# Reading a nanobody interface with a Helicobacter YraN family protein

The target, a YraN family protein from an unclassified Helicobacter: MNTRGQLAEDLACQYLQKHGCAIICHNFFSPYGEIDIIALKDEVLHFIEVKSRAKDEPLYAVTPSKLQKIQQTIGFYFQKNPSDDLAFCIDVLTLKGELPNCQFEWIQNIIF

The starting nanobody (VHH): EVQLVESGGGLVQAGGSLRLSCVASGITVSTAILAWYRQPPGNERDWVATIYGETLSYADSVKGRFTVSRDNAKNTLYLQMNSLEPEDTATYYCWDIRRNIWGQGTLVTVSS

Here is the predicted structure of the unmutated complex.
């Protein structure tokens, strides 16, 4: 991860806290991949992929292959951290433009 | 009734150490999602660390200096703070995230 990626994740955590999230985990790794941020809001666990991008890049950066790795990592997370029926979702949080003066787009629950 | 009571705060010189305690009643610390937050003078509460199951996560500003642990027999959460800096000056709170129960806080003052 480069300097832009680390700054983006720090800014993402700050944004999420301001928008009502409790931070559960920052940089959760599994044999299958990683989750950038795990947060809890309104009894829902949000598994958040952080994307830092230049202006006008498309949102379709989360490929089916990447989504599968995220889902496998979520399974690993619950194996290690059993929870009593917390709902969960997968989100993308995009930071568009120059950091730290970027625009945030929080796309929640990208699974159908 | 659920209560969280912090203690162990005080005045310490930069470079020093303190150990904070959060004694819980009415909940079981081994199964709860618990966090440490801090509120610097004149500022909002900032996330410090979260413990949930086997997963520990820390804010970048405290990584390597702060350690969270539990003593399940005493139903107590700890925050060991080493290499303290004046910027660590804050009221420190423990938080049961899902029950939304905060402790009363304990003041830590780090002098230069």
């Amino acid at each position: 991860m480069n300097t832009r990626g680390q700054l983006a994740e720090d800014l993402a955590c700050q944004y999420l806290q301001k928008h009502g999230c409790a931070i559960i985990c920052h940089n959760f790794f599994s044999p299958y991949g990683e989750i950038d941020i795990i947060a809890l809001k309104d009894e829902v666990l949000h598994f958040i992929e952080v994307k830092s991008r230049a202006k006008d890049e498309p949102l379709y950066a989360v490929t089916p292959s990447k989504l599968q790795k995220i889902q496998q990592t979520i399974g690993f997370y619950f194996q290690k951290n059993p929870s009593d029926d917390l709902a969960f979702c997968i989100d993308v949080l995009t930071l568009k433009g120059e950091l730290p003066n970027c625009q945030f787009e929080w796309i929640q629950n990208i699974i159908f | 009734e659920v209560q969280l009571v912090e203690s162990g705060g005080g005045l310490v010189q930069a470079g020093g150490s303190l150990r904070l305690s959060c004694v819980a009643s009415g909940i079981t610390v081994s199964t709860a999602i618990l966090a440490w937050y801090r509120q610097p003078p004149g500022n909002e509460r900032d996330w410090v660390a979260t413990i949930y199951g086997e997963t520990l996560s820390y804010a970048d500003s405290v990584k390597g200096r702060f350690t969270v642990s539990r003593d399940n027999a005493k139903n107590t959460l700890y925050l060991q703070m080493n290499s303290l800096e004046p910027e660590d000056t804050a009221t420190y709170y423990c938080w049961d995230i899902r029950r939304n129960i905060w402790g009363q806080g304990t003041l830590v003052t780090v002098s230069s």

The site spans target strand residues A22 to H26, helix residue Y77 and the loop that follows it. The binder's CDR2 lies against I23 to H26, Y77 and N81, while its CDR3 reaches A22, E43 and L86. Numbering is sequential along each chain, not by an antibody scheme. Every structure and outcome here is computed, and none is measured.

Each step makes one or more swaps in the parent sequence, the best design so far.

## 1. Y52H

What does histidine do in place of this CDR2 tyrosine?

Prediction: Y52H ranks higher and becomes the parent sequence. The smaller ring still rests against target Y77 and N81 and adds hydrogen bonds to Y77 and S83, which probably explain the gain.

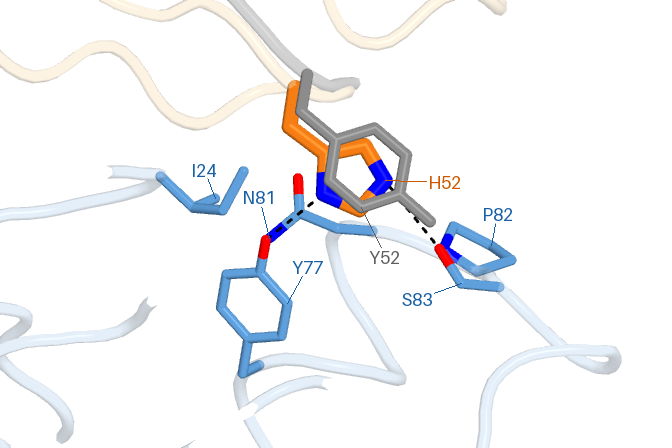
Y52H near target Y77, N81 and S83, with the old side chain gray, the new one orange and target residues blue. The close-ups each come from a single predicted structure, whose polar contacts are dashed; a bond that most other predictions lack is treated as absent in the text.

## 2. H52R+I97V

How does arginine at 52 fare alongside valine in CDR3?

Prediction: H52R+I97V ranks far lower. The parent sequence bonds to target Y77 and S83 through H52 and touches A22 through I97, but the variant cannot be placed reliably. This step alone cannot separate the swaps.

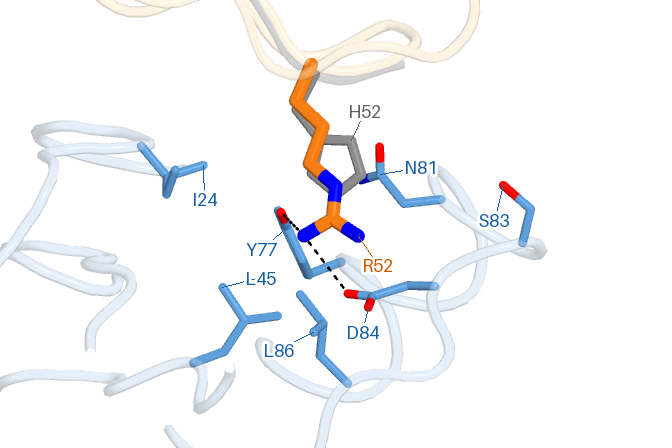
H52R near target Y77, N81 and S83.

## 3. G53S+S57Y

What if two small CDR2 residues grow?

Prediction: With G53S+S57Y, the design ranks far lower. S53 only grazes target K80 to P82. Y57 keeps contact with target C25, reaches F28 and bonds to N81, but loses serine's bond to the H26 backbone. Binder W47, T50 and E54 also lose hydrogen bonds while new framework contacts form, suggesting that the binder shifts.

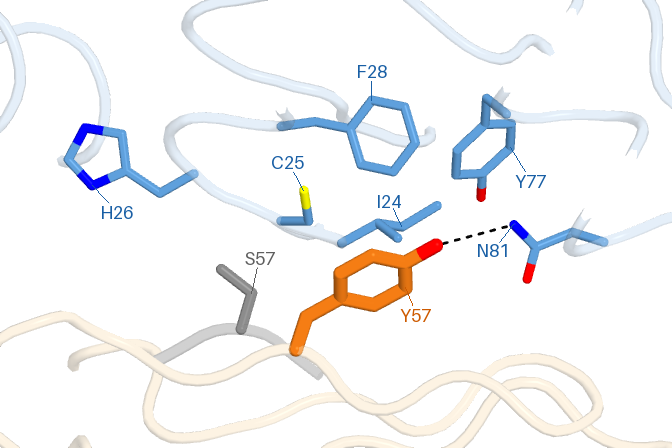
S57Y near target C25, H26, F28 and N81.

## 4. G53R

How does arginine compare with glycine at 53?

Prediction: G53R ranks higher and is carried forward. Glycine hardly reaches target N81, whereas arginine lies against N81 and P82 and hydrogen-bonds to the P82 backbone. This hold on the loop plausibly helps. Elsewhere, binder R98 gains contact with target L40, and binder W47 loses its bond to Q17.

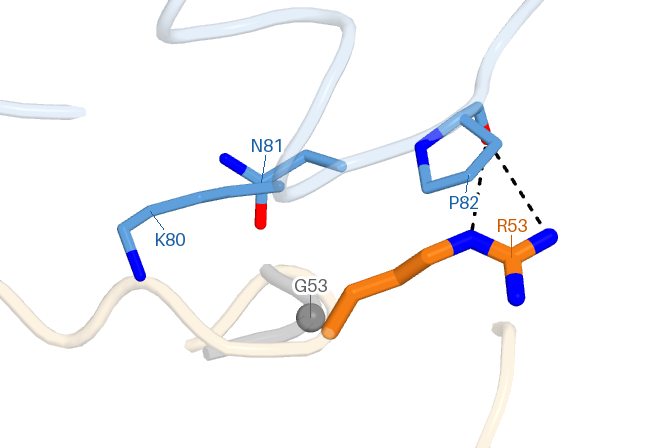
G53R beside target K80, N81 and P82.

## 5. S57D

What does a negative charge at 57 change?

Prediction: S57D ranks about level, so serine stays. Aspartate preserves the contact with target C25 and the bond to the H26 backbone. Both it and binder D60 add hydrogen bonds to H26, without evident benefit.

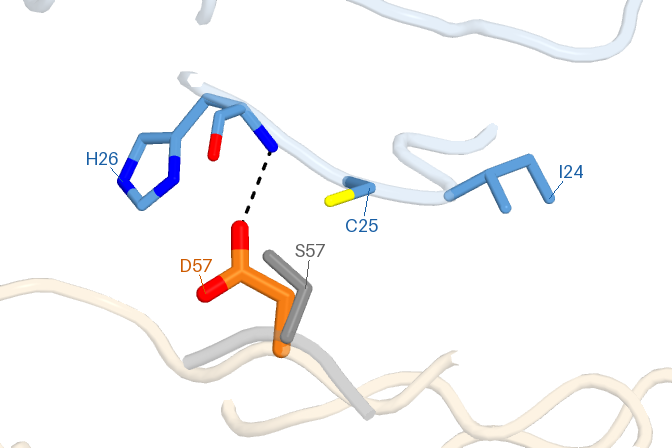
S57D beside target I24, C25 and H26.

## 6. L56I+S57G

What follows from isoleucine at 56 and glycine at 57?

Prediction: L56I+S57G ranks higher, and both swaps enter the parent sequence. I56 brushes target C25, where leucine has no lasting contact. G57 gives up serine's bond to the target H26 backbone, while binder D60 gains a bond to H26. Glycine may let CDR2 settle against the strand, but neither swap can take sole credit.

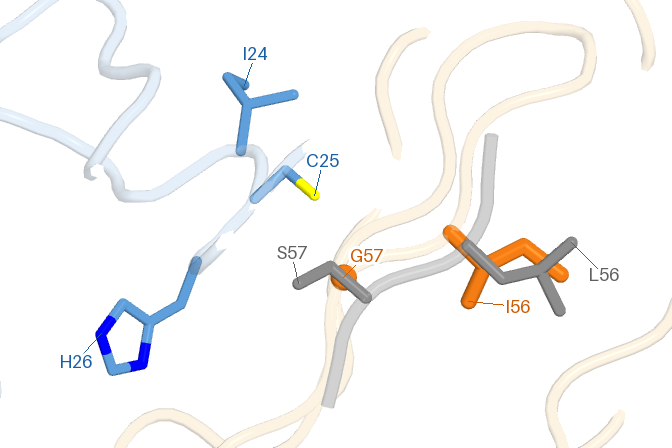
L56I+S57G beside target I24, C25 and H26.

## 7. E54Q

What happens when this CDR2 glutamate becomes neutral?

Prediction: E54Q leaves the ranking essentially unchanged and is not kept. The salt bridge to target K80 gives way to a hydrogen bond with its backbone. Packing against K80 and the binder's backbone bond to N81 persist, so the charge appears dispensable.

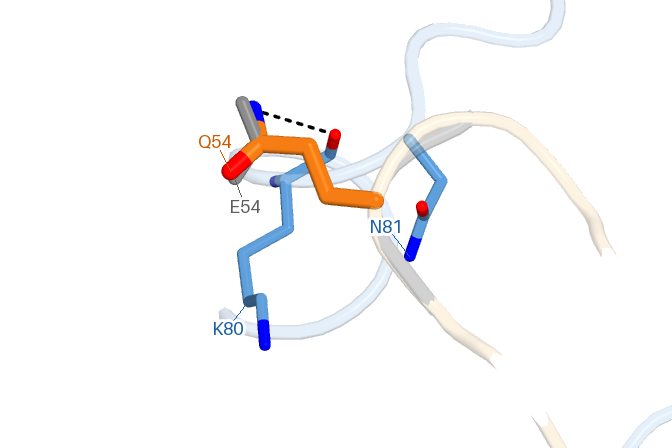
E54Q beside target K80 and N81.

## 8. T55K

How does lysine fare at CDR2 position 55?

Prediction: T55K ranks far lower, and no dependable arrangement emerges. Threonine nestles among target C25, F28 and Y77 and bonds to N81 through both backbone and side chain. A long, charged residue probably cannot fit this largely nonpolar niche.

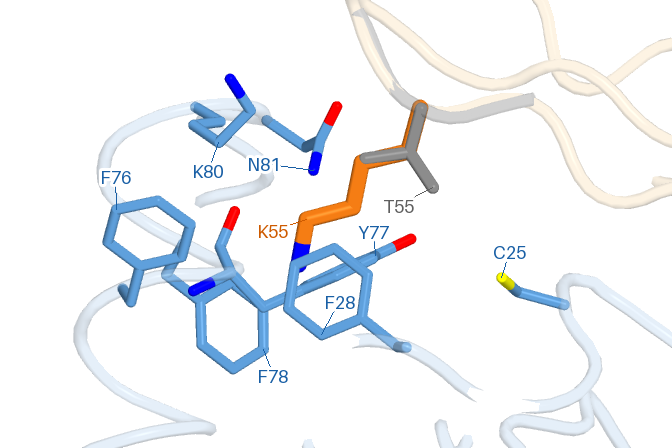
T55K, overlaid on the earlier design's pose, near target C25, F28, Y77 and N81.

## 9. H52W

What does a larger ring do at 52?

Prediction: H52W ranks lower. Tryptophan contacts target L45, Y77, S83 and L86, and binder W47 regains its bond to Q17. However, histidine's hydrogen bonds to Y77 and S83 disappear, and the extra nonpolar contact apparently fails to compensate.

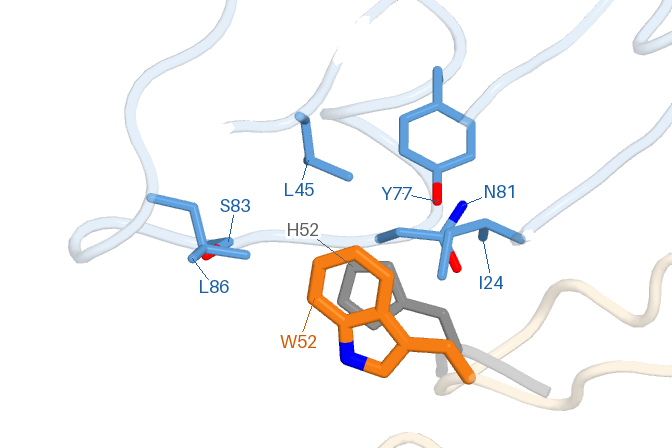
H52W near target L45, Y77, S83 and L86.

## 10. R53S+G57N

How do serine at 53 and asparagine at 57 work together?

Prediction: The pair R53S+G57N ranks far lower. S53 touches target N81 but loses arginine's hold on P82. N57 bonds to the target H26 backbone, yet binder T55 leaves C25 and binder D60 loses its bond to H26. Either swap could be responsible.

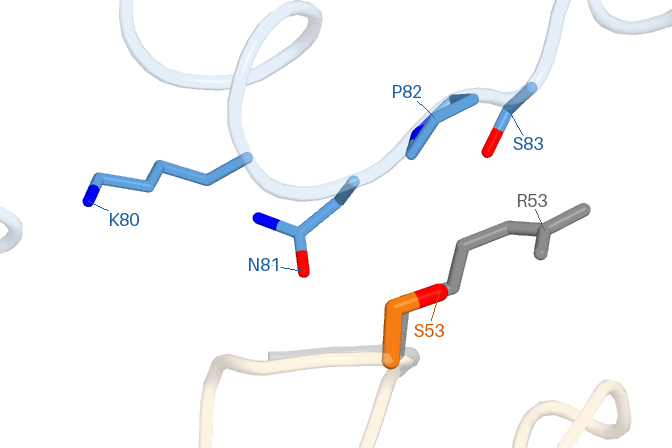
R53S beside target N81, P82 and S83.

## 11. H52I

What if position 52 carries a branched hydrocarbon?

Prediction: H52I ranks far lower, leaving the binder's placement uncertain. Isoleucine's side chain cannot make histidine's hydrogen bonds to target Y77 and S83, a likely reason for the drop.

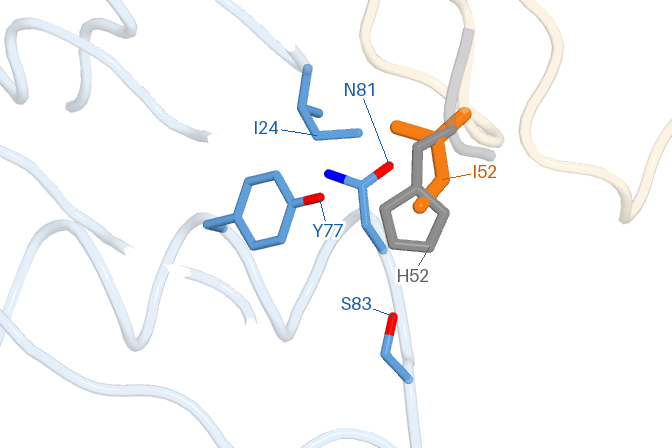
H52I near target I24, Y77, N81 and S83.

## 12. R53W

How does tryptophan compare with arginine at 53?

Prediction: R53W ranks about the same, and arginine remains. Both residues lie against target N81 and P82 and bond to the P82 backbone. Reach and a hydrogen-bond donor seem to matter more than charge.

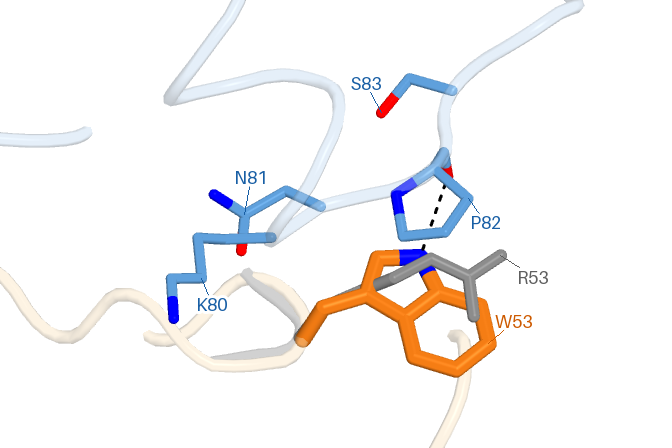
R53W beside target N81 and P82.

## 13. E54M+I97V

What comes of methionine at 54 with valine at 97?

Prediction: E54M+I97V roughly ties with the parent sequence and is not adopted. Methionine loses the salt bridge but keeps the packing against target K80 and the backbone bond to N81. Valine still touches target A22. Its tolerance here points to H52R as the likelier problem in step 2.

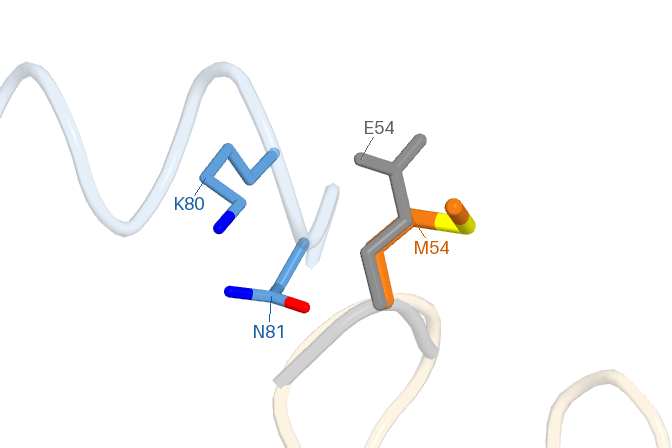
E54M beside target K80 and N81.

## 14. G57F

What does phenylalanine do at 57?

Prediction: G57F ranks far lower, with no trustworthy model of the complex. Glycine only skims target I24 and C25, and a ring may crowd that strand. This would also fit the tyrosine variant in step 3.

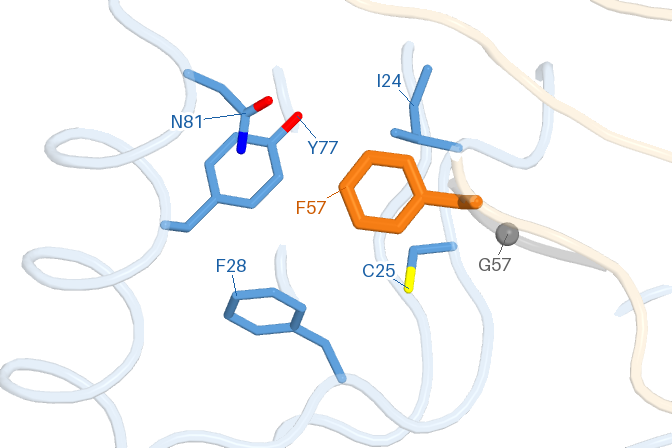
G57F near target I24, C25 and F28.

## 15. H52R+G57N

What happens when arginine at 52 joins asparagine at 57?

Prediction: Together, H52R+G57N rank far lower. They replace the histidine that bonds to target Y77 and S83 and the glycine beside C25. The new contacts are too uncertain to apportion the loss.

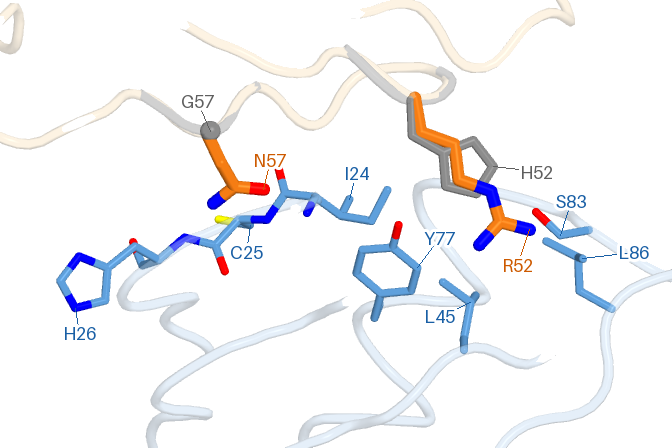
H52R+G57N, overlaid on the earlier design's pose, near target C25, H26, Y77 and S83.

## 16. I97D

How does aspartate fare at this CDR3 position?

Prediction: I97D ranks far lower and yields no reliable placement. Isoleucine, like valine, rests on the methyl group of target A22. Burying a charge against that nonpolar surface is probably costly.

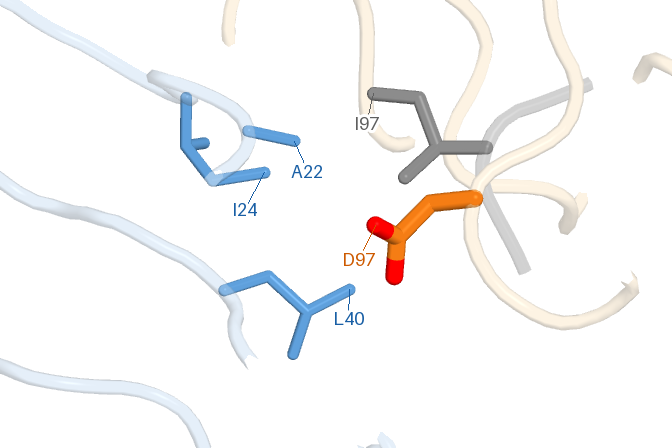
I97D near target A22, I24 and L40.

## What this target wants

The best design comes from step 6, carries Y52H+G53R+L56I+S57G and ranks far higher than the start, with a confidently predicted interface.

Its sequence: EVQLVESGGGLVQAGGSLRLSCVASGITVSTAILAWYRQPPGNERDWVATIHRETIGYADSVKGRFTVSRDNAKNTLYLQMNSLEPEDTATYYCWDIRRNIWGQGTLVTVSS

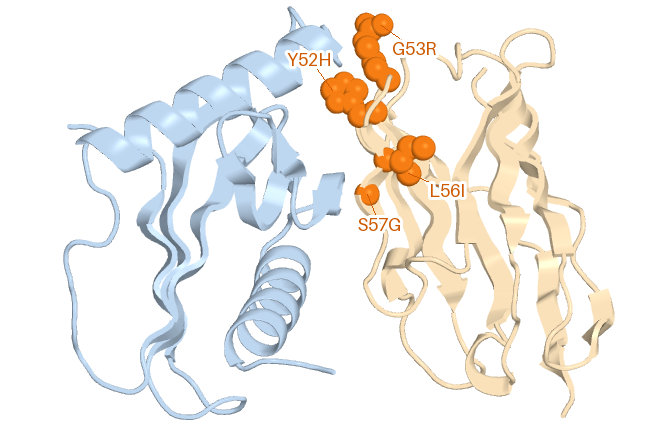
The final complex, with the target pale blue, the binder pale orange and side chains that differ from the start as orange spheres.

The predictions favor a CDR2 fitted closely to target Y77 through S83. That means histidine at binder position 52 for hydrogen bonding, a large donor such as arginine or tryptophan at 53 to reach the target P82 backbone, and compact threonine at 55. Position 54 accepts glutamate, glutamine or methionine. Beside the target strand, the favored pairing is isoleucine at 56 with glycine at 57. In CDR3, position 97 suits isoleucine or valine against target A22, while R98, never varied, forms salt bridges with target E43 and D85.

The predictions argue against aromatic rings at 57, lysine at 55, aspartate at 97, and tryptophan, isoleucine or probably arginine at 52. Serine at 53 and asparagine at 57 are suspect, though each appears only alongside another swap.